Single substitutions in a minibinder against FosA

The target is the glutathione transferase FosA.

Target sequence: MGIAFNHTIIHSRDRDSSARFFTEVFGLPSAQEIGPFLNVTLEHGGNLDFATIAGDDITPQHYAFLVDEDDFDAIYGRITARGLEHWADPRGQHPGEINHNDGGRGVYFRDPSGHYLEIITRSYGSGETSGS

Starting minibinder sequence: RKNLVLTAEEALLADQAVQLLQAAESPEENRAVRERYAERFREMGRPDVADYFLEQYRERFGQ

Computed backbone of the complex, before any changes:
Amino acid sequence: MGIAFNHTIIHSRDRDSSARFFTEVFGLPSAQEIGPFLNVTLEHGGNLDFATIAGDDITPQHYAFLVDEDDFDAIYGRITARGLEHWADPRGQHPGEINHNDGGRGVYFRDPSGHYLEIITRSYGSGETSGS
Amino acid sequence: RKNLVLTAEEALLADQAVQLLQAAESPEENRAVRERYAERFREMGRPDVADYFLEQYRERFGQ
């Protein structure tokens, strides 16, 4: 009996553009239309419901996704092939770079609605450290 | 189908419908959810959202 993240609505300037960007960059099947949303189901992370919200009402949010090493290679390859700006850090001090935090890899980029997306291959604090 | 602009409040209501639709175990239950929420959206002055739910039922179940 624990707490698990189940789903969220992703506020988008245009749900079609945002959902397509997400599925194409992440290498997922096309989003499924249900009600006024485009839905993306993550294998182990619940659902994302892309909704079109008036642009003045969208506050940029941060969404981070844990991916395996092969998925990171594929996603990062698509990020670079598309010429997307990306950063190793959330403050934008390392443009065009990835980080190697916790013995894995990580990168930040933006979606079409201005949200900050992140992929990581290792959970924060999970990397190998000296035991004492 | 037309991409509908929602307020955050309308999106929350629509999401309730979507979660129930994902849990529905029969076409009859699916339709009942859609009809319930279509009525709520019509009452809110959003017959466009209401029609969206009902049109998708017809497309999915062919009737």
């Amino acid at each position: 009996m624990g707490i698990a993240f189940n789903h969220t609505i992703i506020h988008s300037r245009d749900r079609d553009s945002s959902a397509r960007f997400f599925t194409e960059v992440f290498g997922l099947p096309s989003a499924q239309e249900i009600g006024p949303f485009l839905n993306v189901t993550l294998e182990h992370g619940g659902n994302l419901d892309f909704a079109t919200i008036a642009g003045d009402d969208i506050t940029p949010q941060h969404y981070a996704f844990l991916v395996d090493e092969d998925d990171f290679d594929a996603i990062y390859g698509r990020i670079t092939a598309r010429g997307l700006e990306h950063w190793a850090d959330p403050r934008g001090q390392h443009p065009g770079e990835i980080n190697h935090n916790d013995g894995g890899r990580g990168v930040y980029f933006r979606d079409p609605s201005g949200h900050y997306l992140e992929i990581i291959t290792r959970s924060y604090g999970s990397g190998e450290t000296s035991g004492s | 189908r037309k991409n509908l602009v929602l307020t955050a409040e309308e999106a929350l209501l629509a999401d309730q419908a979507v979660q129930l639709l994902q849990a529905a175990e029969s076409p009859e239950e699916n339709r009942a959810v859609r009809e319930r929420y279509a009525e709520r959206f019509r009452e809110m002055g959003r017959p466009d959202v209401a029609d969206y739910f009902l049109e998708q039922y017809r497309e999915r179940f062919g009737q």

Every structure and binding outcome here comes from prediction, and none from measurement.

Trial 1 makes Asp15→Trp in the binder's first helix. The aspartate hydrogen-bonds to the target's His7, rests against Ile9 and Phe37, and sits near the like charge of Asp49. The substitution is predicted to be neutral, so the starting sequence remains the working design. Tryptophan keeps the hydrogen bond, adds packing against His7 and removes the charge, but binder Arg1 loses its salt bridge to target Glu33. Gains and losses may cancel.

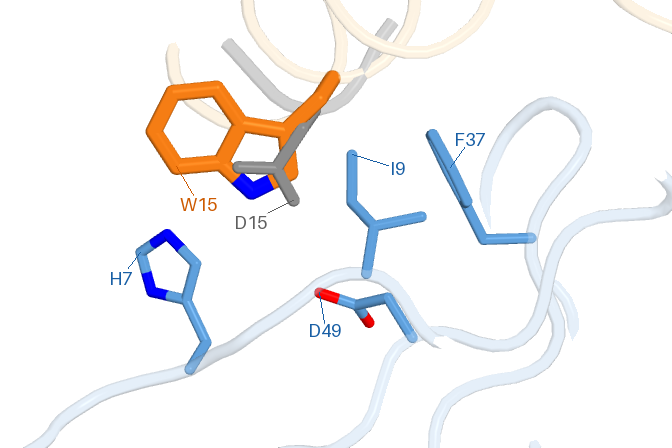
Asp15→Trp, with the old side chain in gray, the new one in orange, and target His7, Ile9, Phe37 and Asp49 in blue. Dashes in these pictures mark polar contacts in a single prediction; the text counts only contacts that most of the models share.

Trial 2 makes Thr7→Val in the binder's N-terminal loop, where threonine only grazes target Ile53. Predicted binding is about the same, and threonine stays. Valine brushes target Ala54 instead, so neither side chain seems buried enough for its polarity to matter.

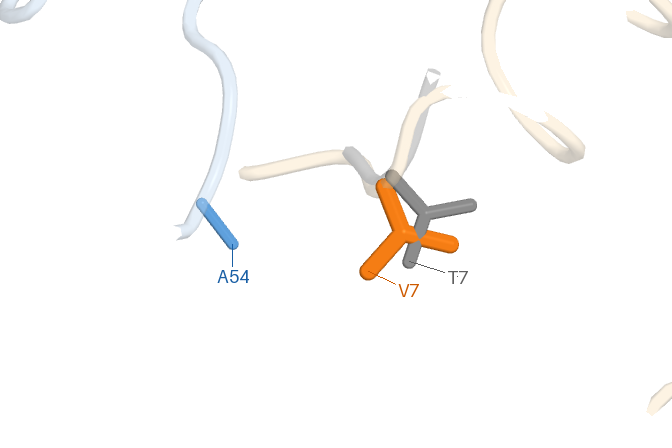
Thr7→Val beside target Ala54.

Trial 3, Asn3→Leu, replaces a loop residue that hydrogen-bonds to target Asp14 and Thr52 and lies against Arg15. Leucine is predicted to be tolerated, but is not adopted. It gives up those interactions for a glancing contact with target Asp16. Hydrogen bonds near solvent compete with water, which may be why losing these costs so little.

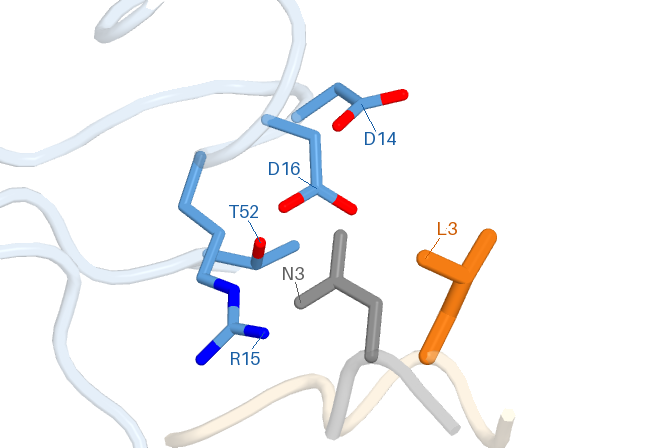
Asn3→Leu with target Asp14, Arg15, Asp16 and Thr52.

Trial 4 makes Leu6→Pro in the same loop. The leucine side chain meets target Pro36, while its backbone hydrogen-bonds to that of target Thr52. The variant is predicted to bind far more weakly and is discarded. No reliable bound pose emerges, so there are no new contacts to read. Proline lacks an amide hydrogen and restricts the backbone, and it probably disrupts the main-chain pairing with the target's strand.

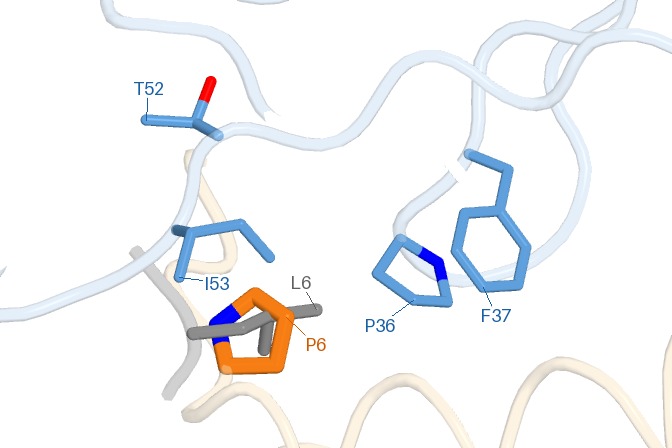
Leu6→Pro with target Pro36, Phe37, Thr52 and Ile53.

Trial 5 makes Gln22→Leu in the first helix, where glutamine leans on target Ile34. The change is predicted to be neutral and is not kept. Leucine leans on the same residue, and binder Gln19 gains a hydrogen bond to target Asn47. Glutamine's methylenes may already supply all the nonpolar surface this contact can use.

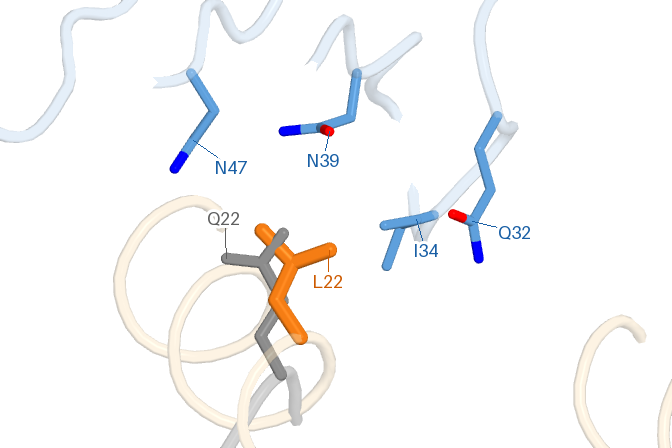
Gln22→Leu among target Gln32, Ile34, Asn39 and Asn47.

Trial 6, Val5→Thr, alters a loop residue lying against target Ala54. It performs about as well in silico as the working design, which keeps valine. Threonine preserves the contact, probably because it has nearly the same branched shape.

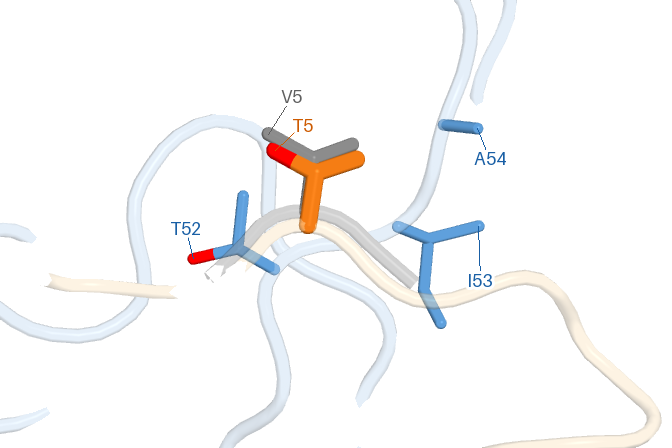
Val5→Thr alongside target Thr52, Ile53 and Ala54.

Trial 7 makes Ala8→Leu early in the first helix, where alanine just reaches target His11. The larger residue is predicted to be tolerated, with no gain, and alanine stays. Leucine's contact with His11 is also marginal, and other contacts shift in both directions. The extra bulk apparently finds no pocket.

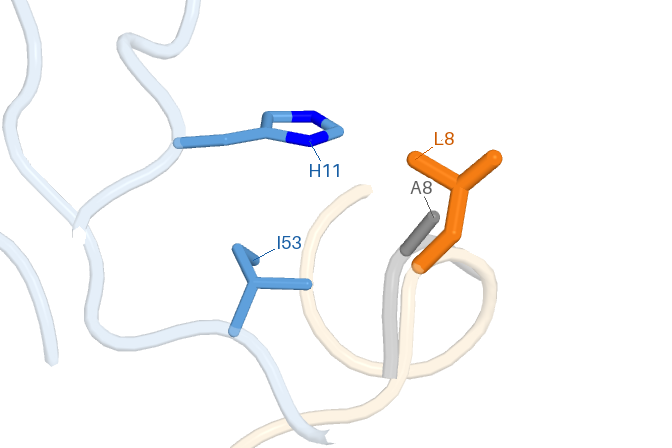
Ala8→Leu near target His11 and Ile53.

Trial 8 tries Asn3→Thr, again at the loop residue that bonds to target Asp14 and Thr52 and touches Arg15. Predicted binding hardly moves, and asparagine is retained. Threonine still touches Arg15 but hydrogen-bonds to target Asp16 instead. Together with the leucine result, this suggests a permissive position.

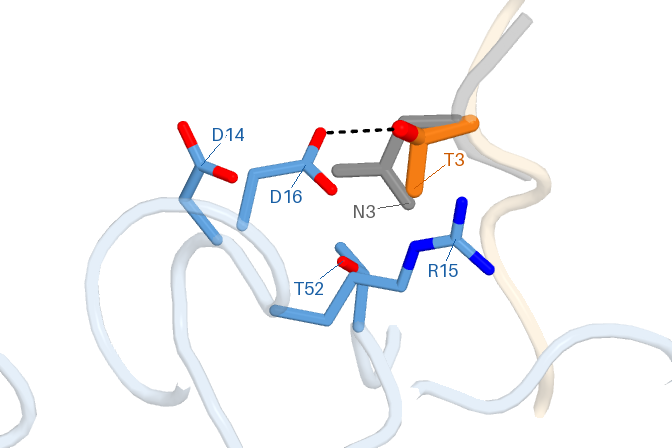
Asn3→Thr with target Asp14, Arg15, Asp16 and Thr52.

Trial 9 makes Arg1→Tyr at the binder's N terminus, where arginine forms a salt bridge with target Glu33. The substitution is predicted to be neutral and is left behind. Tyrosine lies against Glu33 without pairing charges, which suggests that the salt bridge brings little net benefit.

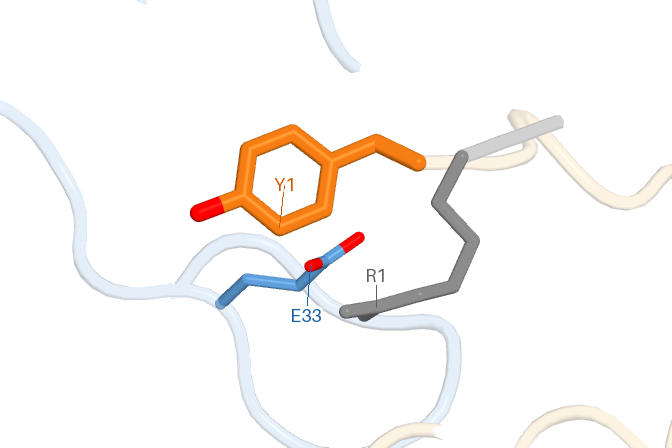
Arg1→Tyr beside target Glu33.

Trial 10 makes Tyr52→Phe in the binder's third helix. The tyrosine hydrogen-bonds to target Arg15 and Glu33 and rests on Pro36. The variant is predicted to bind more tightly and becomes the working design. Without its hydroxyl, the ring settles against target Gly35. Elsewhere, binder Asp15 gains packing with target His7, while binder Arg1 loses its salt bridge. Perhaps the hydrogen bonds hold tyrosine in an awkward position, and phenylalanine is freer to fit the target's loop.

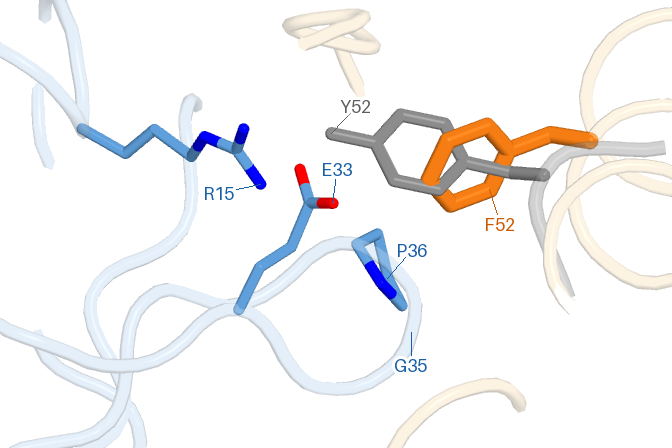
Tyr52→Phe with target Arg15, Glu33, Gly35 and Pro36.

Trial 11 makes Asp15→Glu in the first helix. The aspartate now touches target His7, Ile9 and Phe37, with a hydrogen bond to His7 and with Asp49 nearby. The substitution is predicted to be beneficial and joins Phe52 in the working design. Glutamate loses the hydrogen bond but keeps the packing and extends it to Asp49. The like charges remain close, so the likelier explanation is a better fit from the extra methylene. Size alone seems insufficient, since tryptophan gives no predicted gain in the starting design.

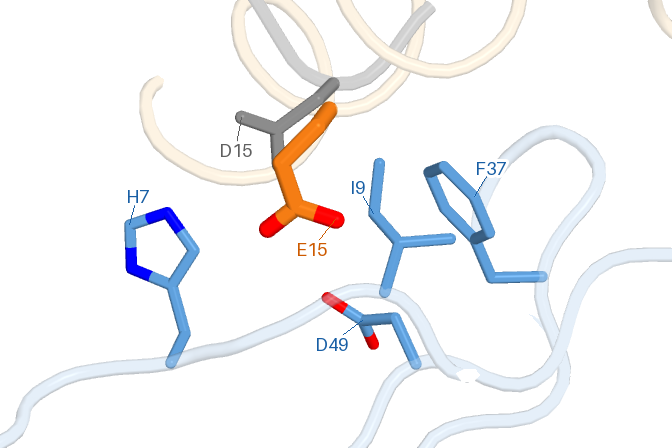
Asp15→Glu with target His7, Ile9, Phe37 and Asp49.

Trial 12, Leu12→Val, shortens a first-helix residue that skims target Ile9. It is predicted to be neutral, and leucine remains. Valine also skims Ile9, while binder Ala11 gains packing there and binder Gln56 loses a hydrogen bond to target Glu33. Position 12 appears peripheral.

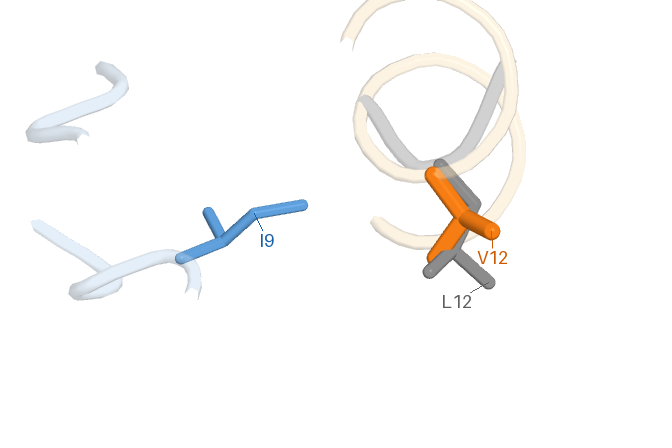
Leu12→Val near target Ile9.

Trial 13 makes Ala11→Gly next door, where alanine lightly touches target Ile9, Phe37 and Ile53. The variant underperforms in silico and is dropped. Glycine keeps faint contact with Ile9 and Phe37 but no longer reaches Ile53. So small a difference hardly explains the result. Glycine may also loosen the helix, or leave a gap where the methyl group sat.

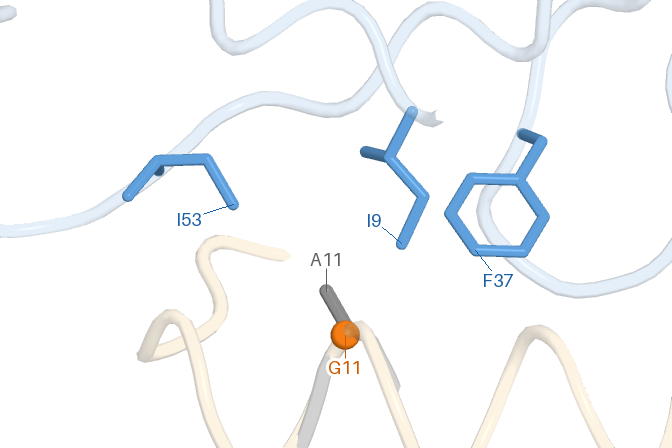
Ala11→Gly with target Ile9, Phe37 and Ile53.

Trial 14 makes Arg1→Ser. In the working design, the terminal arginine lies against target Glu33 and Leu38, close to the positive charge of target Arg15. Serine is predicted to be advantageous and is carried forward. It hydrogen-bonds to Glu33, as does the backbone of binder Lys2, and binder Leu4 and Val5 gain packing against target Pro36 and Thr52, respectively. A small polar residue seems to relieve repulsion and let the whole loop lie closer. Removing the charge may not be enough, given the earlier neutral result for tyrosine.

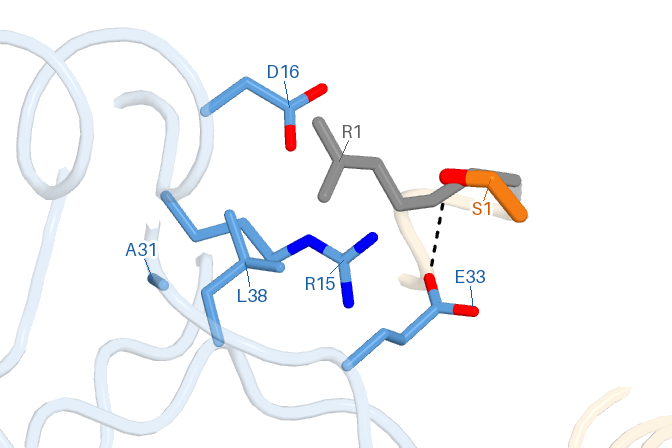
Arg1→Ser with target Arg15, Asp16, Ala31, Glu33 and Leu38.

Trial 15 makes Glu15→Asp, now with Ser1 in place. The glutamate reaches from the first helix across target His7, Ile9, Phe37 and Asp49. The variant is predicted to bind more weakly, so glutamate stays. Aspartate recovers the His7 hydrogen bond but loses packing with His7 and Asp49, while remaining near the latter's charge. Binder Ala11 also loses its packing against Ile9. As in trial 11, reach appears to count for more than this hydrogen bond.

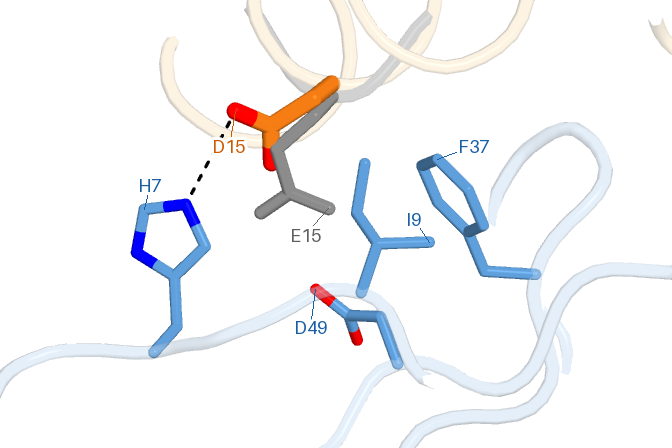
Glu15→Asp with target His7, Ile9, Phe37 and Asp49.

Trial 16 makes Ser1→Val, replacing the terminal residue that hydrogen-bonds to target Glu33. The substitution is predicted to be strongly deleterious, and serine is kept. Valine finds no stable contact with the target. The binder also loses the Lys2 backbone bond and Phe52 packing at Glu33, and the contact of Leu4 with target Pro36. A branched side chain with no hydroxyl probably cannot hold the terminus down, and its neighbors loosen with it.

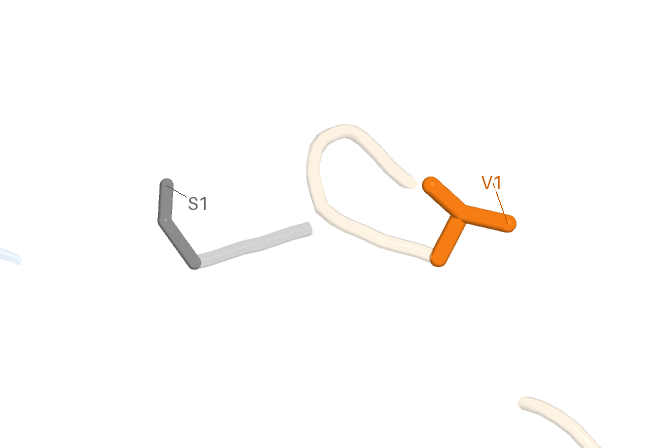
Ser1→Val, with the previous binder superimposed on the new pose.

The best design combines Tyr52→Phe, Asp15→Glu and Arg1→Ser. It is predicted to bind far more tightly than the starting design, and its interface is modelled with confidence.

Final minibinder sequence: SKNLVLTAEEALLAEQAVQLLQAAESPEENRAVRERYAERFREMGRPDVADFFLEQYRERFGQ

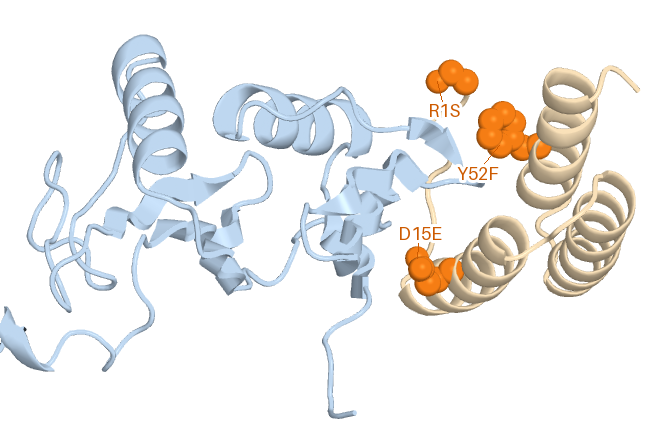
The final complex, with FosA in pale blue, the binder in pale orange, and the substituted side chains of Ser1, Glu15 and Phe52 as orange spheres.

The predictions favor a binder that covers FosA's stretch from Ile34 to Phe37 with mostly nonpolar side chains. The binder's Ala14, Val18 and Leu21 do this from the first helix, and Phe52 and Phe53 from the third, with Gln56 adding hydrogen bonds. Of these, only position 52 is varied, and there phenylalanine is preferred to tyrosine. Facing target His7 and Ile9, the predictions favor glutamate over aspartate at binder position 15, and alanine over glycine at 11.

They also favor an N-terminal loop that lies close along the target, with a small hydrogen-bonding residue at position 1 beside target Glu33, and the backbone of Leu6 paired with target Thr52 and Ala54. Valine at position 1 and proline at 6 are the clearest things to avoid. Binder positions 3, 5, 7, 8, 12 and 22 accept the substitutions tried, but none of those changes, including the more hydrophobic ones, improves predicted binding.